The starting design is a 77-residue minibinder against a VWA domain-containing protein from Gammaproteobacteria.

Target sequence: MKSTTSKIRTQLYGLVQASQRVAHRNQRSGKRVDARKLHRVVTGDTRVFLKPEAKKRPNTAVHILVDMSSSMAYKAANGKERQDIAREASLAISMALEAIPGVNPAVTFFGGNRNQPVFSVVKHGDTVQNRAGRFGFKATGGTPMAEAMWYAAFELTKTREERKMLIVVTDGQPQSAPACRSVIDLCERSDVEVIGIGVETTAVSGLFQKNIVIDDAAALQRTLFKLMERSLTAFAA

Starting design: DRDDRDDRDDRDDDDELEREERASMQRFARLQSRAAQNPDLKPEVIAELARLAKKFGKKSPAFAKALKVFAKFILEN

Modelled complex:
Amino acid sequence: MKSTTSKIRTQLYGLVQASQRVAHRNQRSGKRVDARKLHRVVTGDTRVFLKPEAKKRPNTAVHILVDMSSSMAYKAANGKERQDIAREASLAISMALEAIPGVNPAVTFFGGNRNQPVFSVVKHGDTVQNRAGRFGFKATGGTPMAEAMWYAAFELTKTREERKMLIVVTDGQPQSAPACRSVIDLCERSDVEVIGIGVETTAVSGLFQKNIVIDDAAALQRTLFKLMERSLTAFAA
Amino acid sequence: DRDDRDDRDDRDDDDELEREERASMQRFARLQSRAAQNPDLKPEVIAELARLAKKFGKKSPAFAKALKVFAKFILEN
């Protein structure tokens, strides 16, 4: 029986390939009939009449923090700036996650303005398309990673989804490693999963117990999609 | 008028309560960053969490509940 796990994997791959040109819907023709007729079409795994369907959904809030410090203006090997790659990857993954029932994404950039080191791009519950202009925030300033993580962890704790994930994408060292360790510790003890992705940096290996280092910024989008595919399919199983 | 003043785009949040919550969390995060390097500041962190819970408890029960979760873990460390 192909369950929610297989469907999530298919959705993620399909949405990655089409994320730039199509609205992110679960499927092309999922609503051609009402729910009563749909029961006949999906007989293979249909005992989800109402009450128990929650255990087949990922029920996951995901907050993605993206470093937009000054070093993100540097070019990657493919000639694109790191910030452009990260902007595109975070837009693509947030659109894909929004299309998955039971998944609640958010995207926040950090760096920039000393008075506002944390820039909310997509809040939990937003429609990503309506916030697309905010992805244009340009890389500048320092690396206030602890501040960003406190904000994201707080927002995650407010969400109704049972599973909370915090993903931190960075190309360097935080301004305060002890402050970052403190918030990572508290997140993990409060059932907020924390994962660091180092873009051409190993700094995340010393900060995050769960971390991925990528040697080429161009791999960021694929890395995010693989991470989410694994995380969501494992939970739904 | 639609020039590159990013601060104006940042002010498109939903309401003033949400803006107050974000500012409060950013200020708290700076205090906690200092406290991570100076354990003598832990009482100030705890007091600030209590103050924020009182300030937002009636206006934002979700915010206050989240603060209590974090206060529990801070007290244990």

All structures and effects described here are computed, not measured, and real binding may differ.

Below, residues numbered up to 77 are the binder's, and those above 100 are the target's. Binder helix 1 lies across target Trp150, Tyr151 and Phe154 and reaches Pro178 and Ala179. Helix 3 gathers nonpolar side chains around Phe154 and extends to Leu186 and Arg189. Each mutant is made from the best design so far, called the parent, and compared with it.

## Mutant 1: Ala66 and Asn77

There is reason to expect that methionine in place of Ala66, with glutamine in place of Asn77, weakens binding. In the parent, Ala66 sits against target Phe154 and Thr157, and Asn77 hydrogen-bonds to Arg189. Methionine may be too bulky there, but the mutant cannot be placed reliably and neither replacement is tested alone.

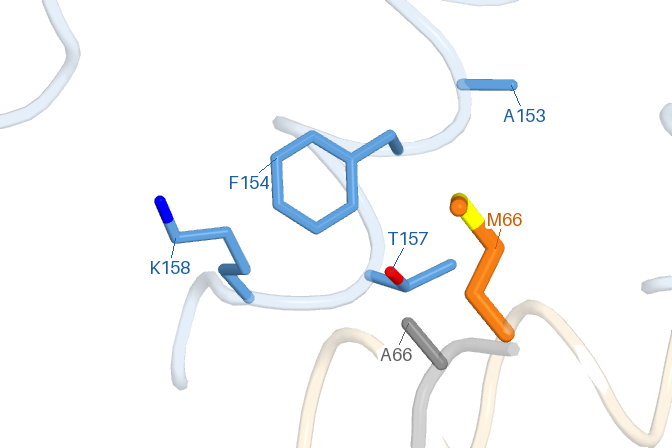
Methionine in place of Ala66 near target Phe154 and Thr157, with the old side chain gray, the new orange and target residues blue. These views use one predicted model apiece and draw its polar contacts as dashes; only those that persist from model to model count as bonds in the text.

## Mutant 2: Asp14, Phe28, Ser33 and Asn77

The mutant with serine in place of Asp14, isoleucine in place of Phe28, methionine in place of Ser33 and tyrosine in place of Asn77 shows reduced predicted binding. Its position on the target is uncertain. Disturbing the contacts of Phe28 with Trp150 or Asn77 with Arg189 could contribute, as could crowding at position 33.

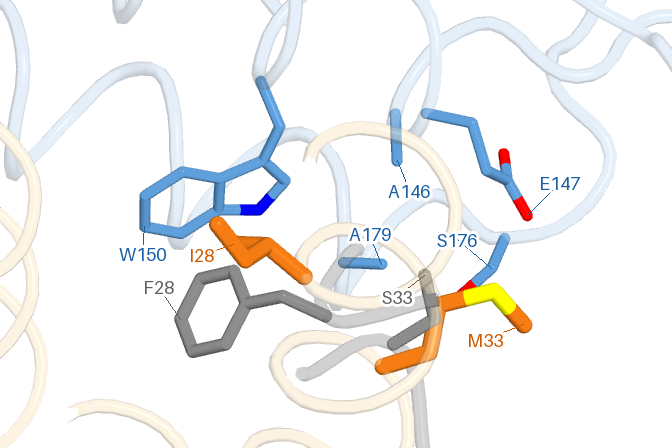
Methionine in place of Ser33 and isoleucine in place of Phe28, overlaid on the parent's pose near target Glu147 and Trp150.

## Mutant 3: Glu18, Gln26, Gln37 and Ala62

Aspartate in place of Glu18, serine in place of Gln26, leucine in place of Gln37 and phenylalanine in place of Ala62 give a predicted regression from the parent. No dependable complex emerges, so the cause is open. Leucine cannot keep Gln37's hydrogen bond to Ser176, and phenylalanine may not fit where Ala62 meets Lys158.

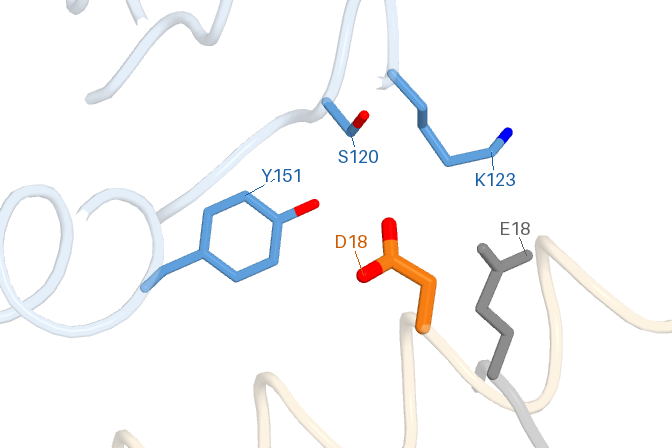
Aspartate in place of Glu18, overlaid on the parent's pose near target Lys123.

## Mutant 4: Glu21

With lysine in place of Glu21, the binder is expected to grip the target less well. Glu21 forms a salt bridge with target Lys158. The mutant has no trustworthy pose, but reversing the charge probably turns that attraction into repulsion. The starting design remains the parent.

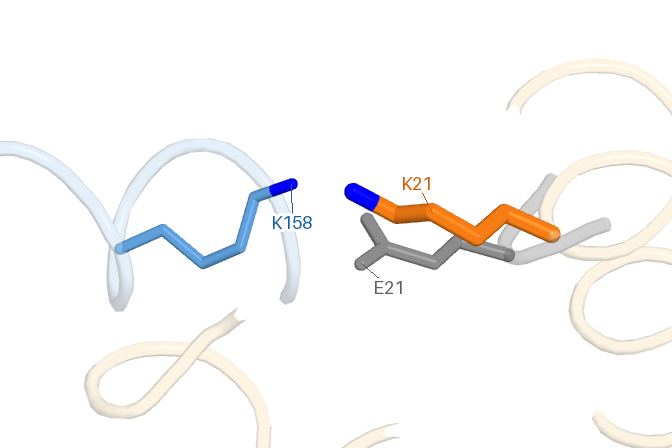
Lysine in place of Glu21, overlaid on the parent's pose beside target Lys158.

## Mutant 5: Asp10, Arg22, Ala23 and Ala36

This mutant has asparagine in place of Asp10 and leucine in place of each of Arg22, Ala23 and Ala36. Predicted affinity improves greatly, and it becomes the parent.

Leu22 keeps arginine's contact with Tyr151 and adds Val118, both plausible partners for a nonpolar side chain. Leu36 meets Ala179 and Ser182, where alanine met Pro178 and Ala179. Asn10 gives up a salt bridge to Arg134, and position 23 still has no lasting contact. The binder also shifts, bringing Met25 onto Tyr151 and Gln26 onto Pro117 while losing Gln37's hydrogen bond. This comparison alone credits no single replacement.

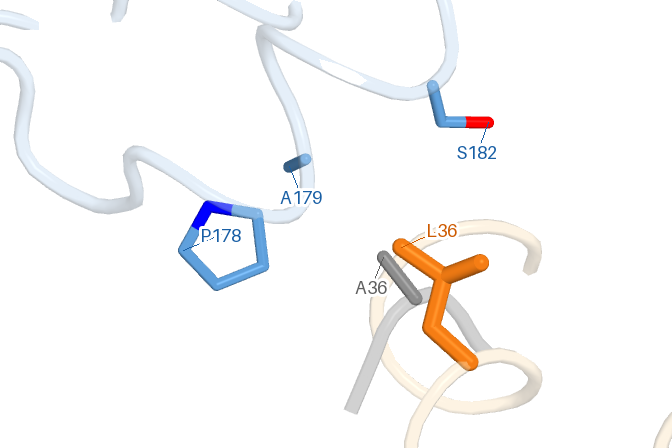
Leucine in place of Ala36, with target Pro178, Ala179 and Ser182.

## Mutant 6: Ser33

Threonine in place of Ser33 is expected to make binding neither stronger nor weaker. Threonine rests on Ala179, which serine only grazes, and a few contacts change elsewhere without evident benefit. Serine stays.

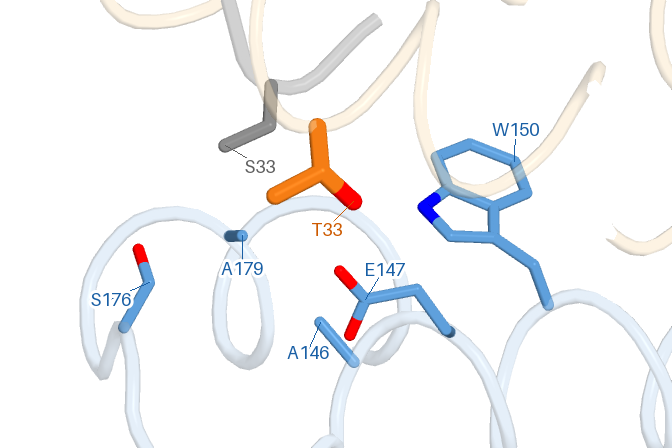
Threonine in place of Ser33, with target Glu147, Ser176 and Ala179.

## Mutant 7: Gln32 and Phe73

The mutant with leucine in place of Gln32 and tyrosine in place of Phe73 shows improved predicted binding, and both are carried forward. Leu32 stays against Trp150 but lacks glutamine's hydrogen bond to Ser182. Tyr73 keeps the ring's contacts with Trp150, Asp185, Leu186 and Arg189, and adds hydrogen bonds to Asp185 and the Ser182 backbone. A hydroxyl seems suited to this partly polar patch, though either replacement could supply the gain.

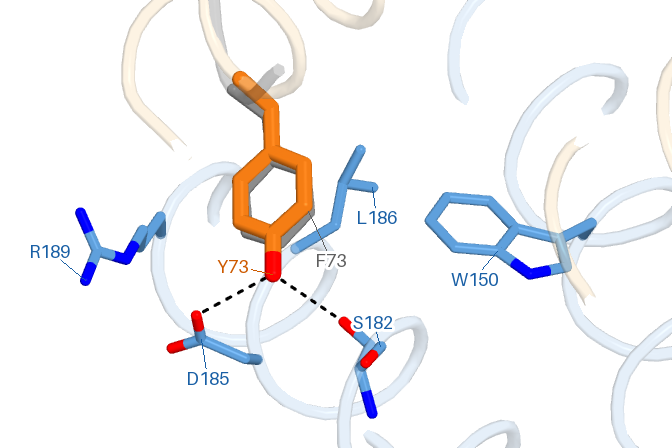
Tyrosine in place of Phe73, with target Ser182, Asp185, Leu186 and Arg189.

## Mutant 8: Leu22

Arginine in place of Leu22 is a large predicted step back from the parent. Leucine lies against Tyr151, and restoring the starting residue leaves the binder without a reliable placement. This single replacement shows that Leu22 matters in the model, probably because the site favors a compact nonpolar group over a long, charged one.

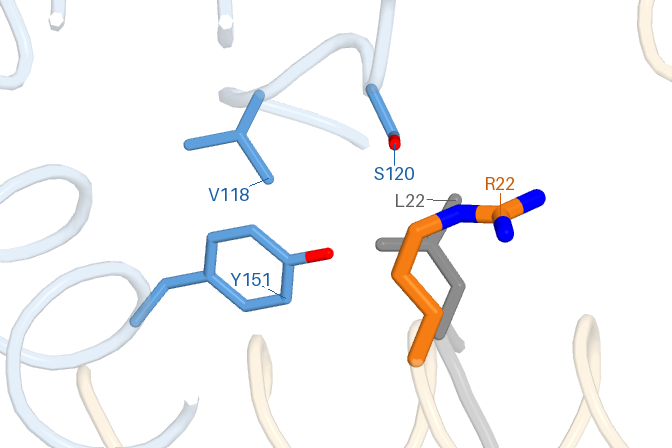
Arginine in place of Leu22, with target Val118, Ser120 and Tyr151.

## Mutant 9: Ser33

With threonine in place of Ser33, now in the current parent, the modelled grip is about the same. Both residues touch Glu147. The extra methyl group appears tolerated but unhelpful, and serine is retained.

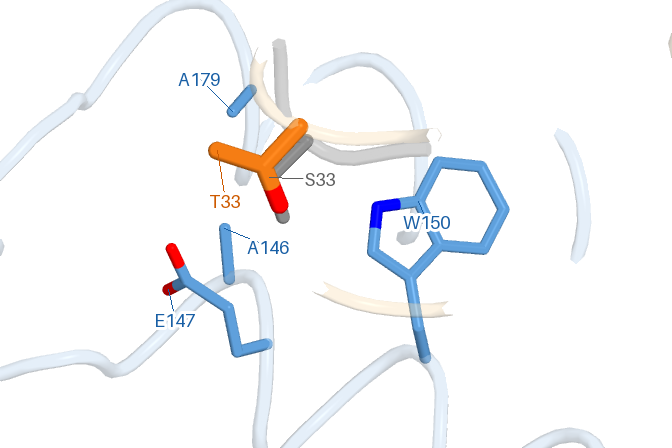
Threonine in place of Ser33, with target Glu147 and Trp150.

## Mutant 10: Leu23 and Leu67

Here valine stands in place of Leu23 and tyrosine in place of Leu67. Predicted affinity falls sharply. Position 23 loses only a glancing contact with Gln116, whereas Tyr67 scarcely reaches Phe154, against which leucine sat. Poorer packing on that ring is the likelier cause, though it is not isolated.

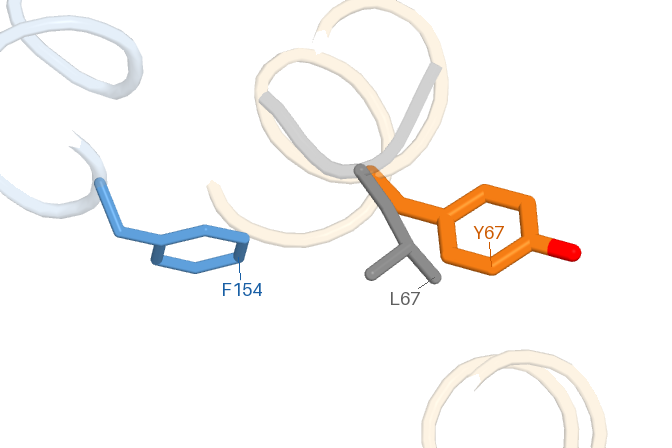
Tyrosine in place of Leu67, with target Phe154.

## Mutant 11: Gln26 and Arg30

There is reason to expect that arginine in place of Gln26, with tyrosine in place of Arg30, makes binding much weaker. The parent's residues lie along the target loop from Arg114 to Val118. Gln26 hydrogen-bonds to the Val118 backbone, and Arg30 to Asn115 and the Arg114 backbone. Such bonds depend on reach and direction, which the replacements may not reproduce, although the mutant's pose is too uncertain to tell.

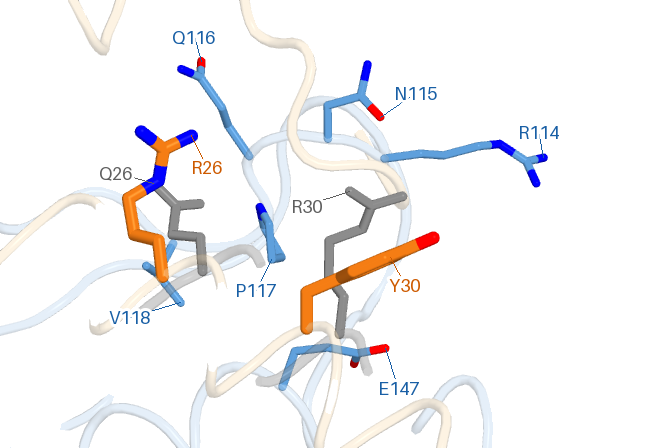
Arginine in place of Gln26 and tyrosine in place of Arg30, overlaid on the parent's pose beside target Arg114 to Val118.

## Mutant 12: Leu36

The mutant with valine in place of Leu36 shows improved computed binding and becomes the parent. Leucine touches Trp150 and Ser182, while valine settles against Pro178, Ala179 and Ser182. Nearby, Ala29 regains contact with Trp150, and Ser33 gains hydrogen bonds to Glu147 and Trp150. The shorter side chain may let this stretch of helix seat better.

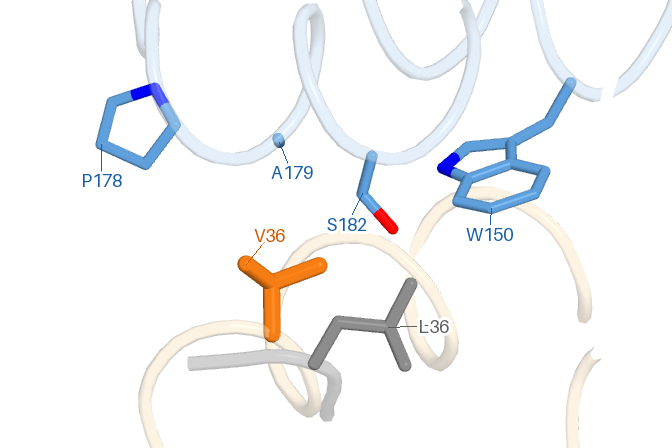
Valine in place of Leu36, with target Trp150, Pro178, Ala179 and Ser182.

## Mutant 13: Glu18, Ala29, Ser33 and Lys65

Aspartate in place of Glu18, histidine in place of Ala29 and leucine in place of both Ser33 and Lys65 give a large predicted regression. There is no credible pose to inspect. Larger residues at 29 and 33 may crowd Glu147 and Trp150, and leucine side chains cannot make the hydrogen bonds of Ser33 or Lys65.

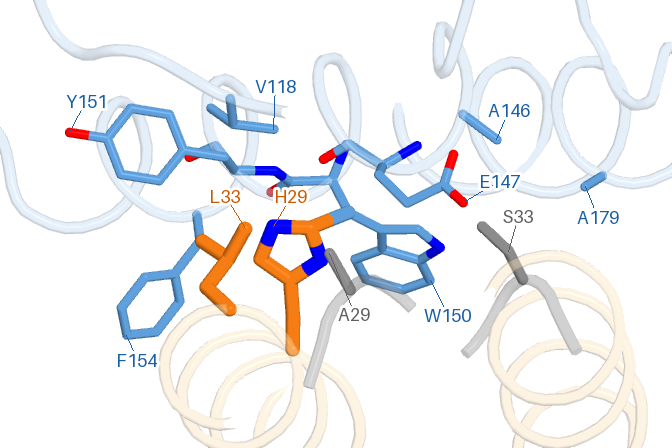
Histidine in place of Ala29 and leucine in place of Ser33, with target Glu147, Trp150 and Tyr151.

## Mutant 14: Phe63, Leu67, Phe70 and Asn77

With methionine in place of Phe63, phenylalanine in place of Leu67, tyrosine in place of Phe70 and leucine in place of Asn77, the binder is predicted to hold the target less firmly. Positions 63, 67 and 70 all still meet Phe154, Tyr70 adds hydrogen bonds to the target backbone, and position 77 loses only marginal contacts. The contacts do not explain the decline.

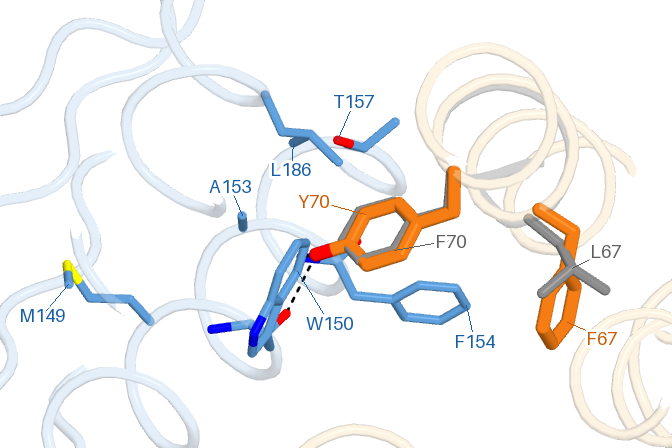
Tyrosine in place of Phe70 and phenylalanine in place of Leu67, with target Trp150, Ala153, Phe154 and Leu186.

## Mutant 15: Tyr73

The replacement is asparagine in place of Tyr73. Predicted affinity worsens. Asparagine hydrogen-bonds to Arg189 and Ser190 but abandons tyrosine's contacts with Ser182, Asp185 and Leu186. The new polar contacts apparently cannot make up for the ring's reach and surface.

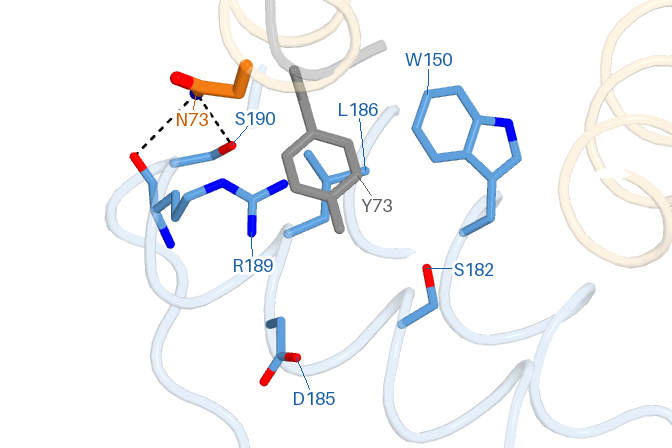
Asparagine in place of Tyr73, with target Asp185, Leu186, Arg189 and Ser190.

## Mutant 16: Glu18

Proline in place of Glu18 is expected to leave binding about the same. The salt bridge to Lys123 disappears, suggesting that it contributes little. Proline often disrupts helices but may be tolerated this early in helix 1. The parent keeps glutamate.

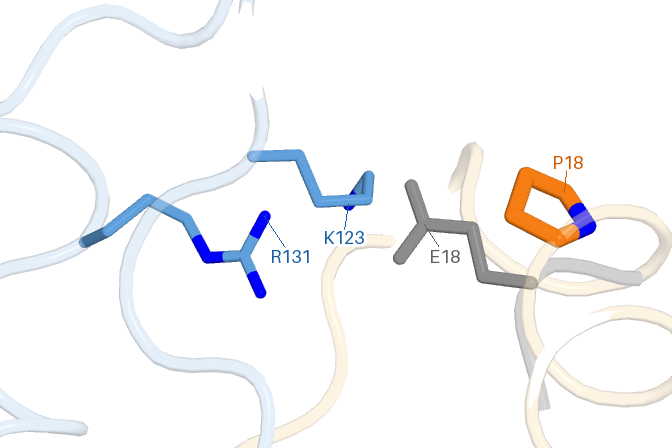
Proline in place of Glu18, with target Lys123 and Arg131.

## Mutant 17: Lys65

The mutant with glutamate in place of Lys65 shows reduced predicted binding. Lysine lies against Lys158 and hydrogen-bonds to the backbone of Thr157 and Thr159, whereas glutamate makes no persistent contact. Those interactions seem to outweigh any repulsion between Lys65 and nearby target Lys164.

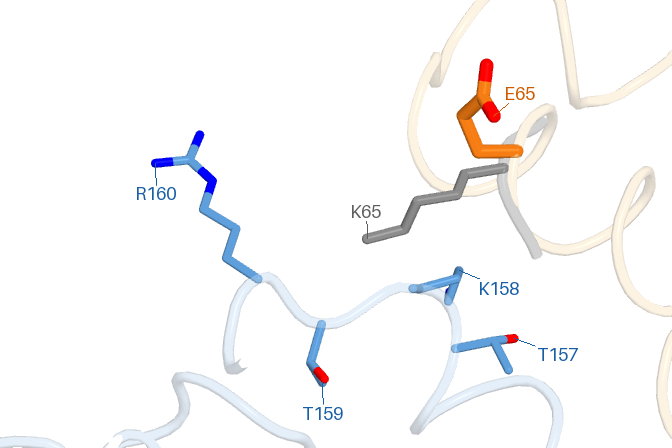
Glutamate in place of Lys65, with target Thr157, Lys158 and Thr159.

## The resulting design

Mutant 12 is the best overall and is predicted to bind far better than the start, from which it differs by Asn10, Leu22, Leu23, Leu32, Val36 and Tyr73.

Final sequence: DRDDRDDRDNRDDDDELEREELLSMQRFARLLSRAVQNPDLKPEVIAELARLAKKFGKKSPAFAKALKVFAKYILEN

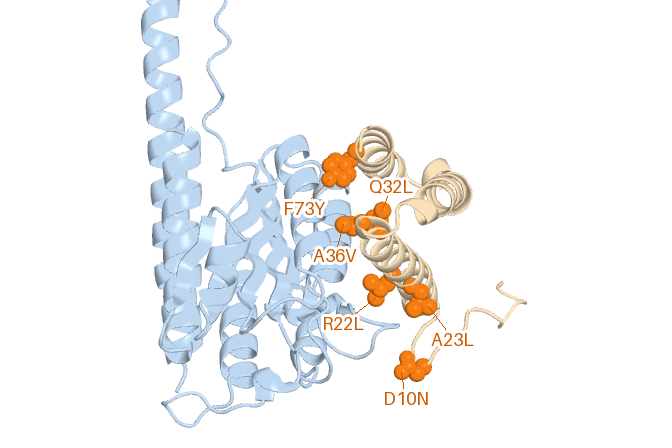
The final complex, with the target pale blue, the binder pale orange and side chains that differ from the start as orange spheres.

The predictions favor nonpolar cover over target Trp150, Tyr151 and Phe154, supplied by binder Leu22, Met25, Leu32, Phe63, Leu67 and Phe70. Of these, only Leu22 is tested alone. They also favor valine over leucine at 36, and tyrosine over asparagine at 73, where the ring lies on Leu186 and the hydroxyl reaches Ser182 and Asp185.

Around this core, the predictions favor an acidic residue at 21 facing Lys158, and side chains that hydrogen-bond to the target backbone: Lys65 and, on joint evidence, Gln26 and Arg30. Position 18 appears more forgiving, and serine and threonine fare alike at 33 in the parents tested.

The clearest things to avoid are arginine at 22 and charge reversal at 21 or 65. Bulky residues at 29, 33, 62 and 66, and aromatic rings at 67, also look unfavorable, though each is seen only alongside other replacements.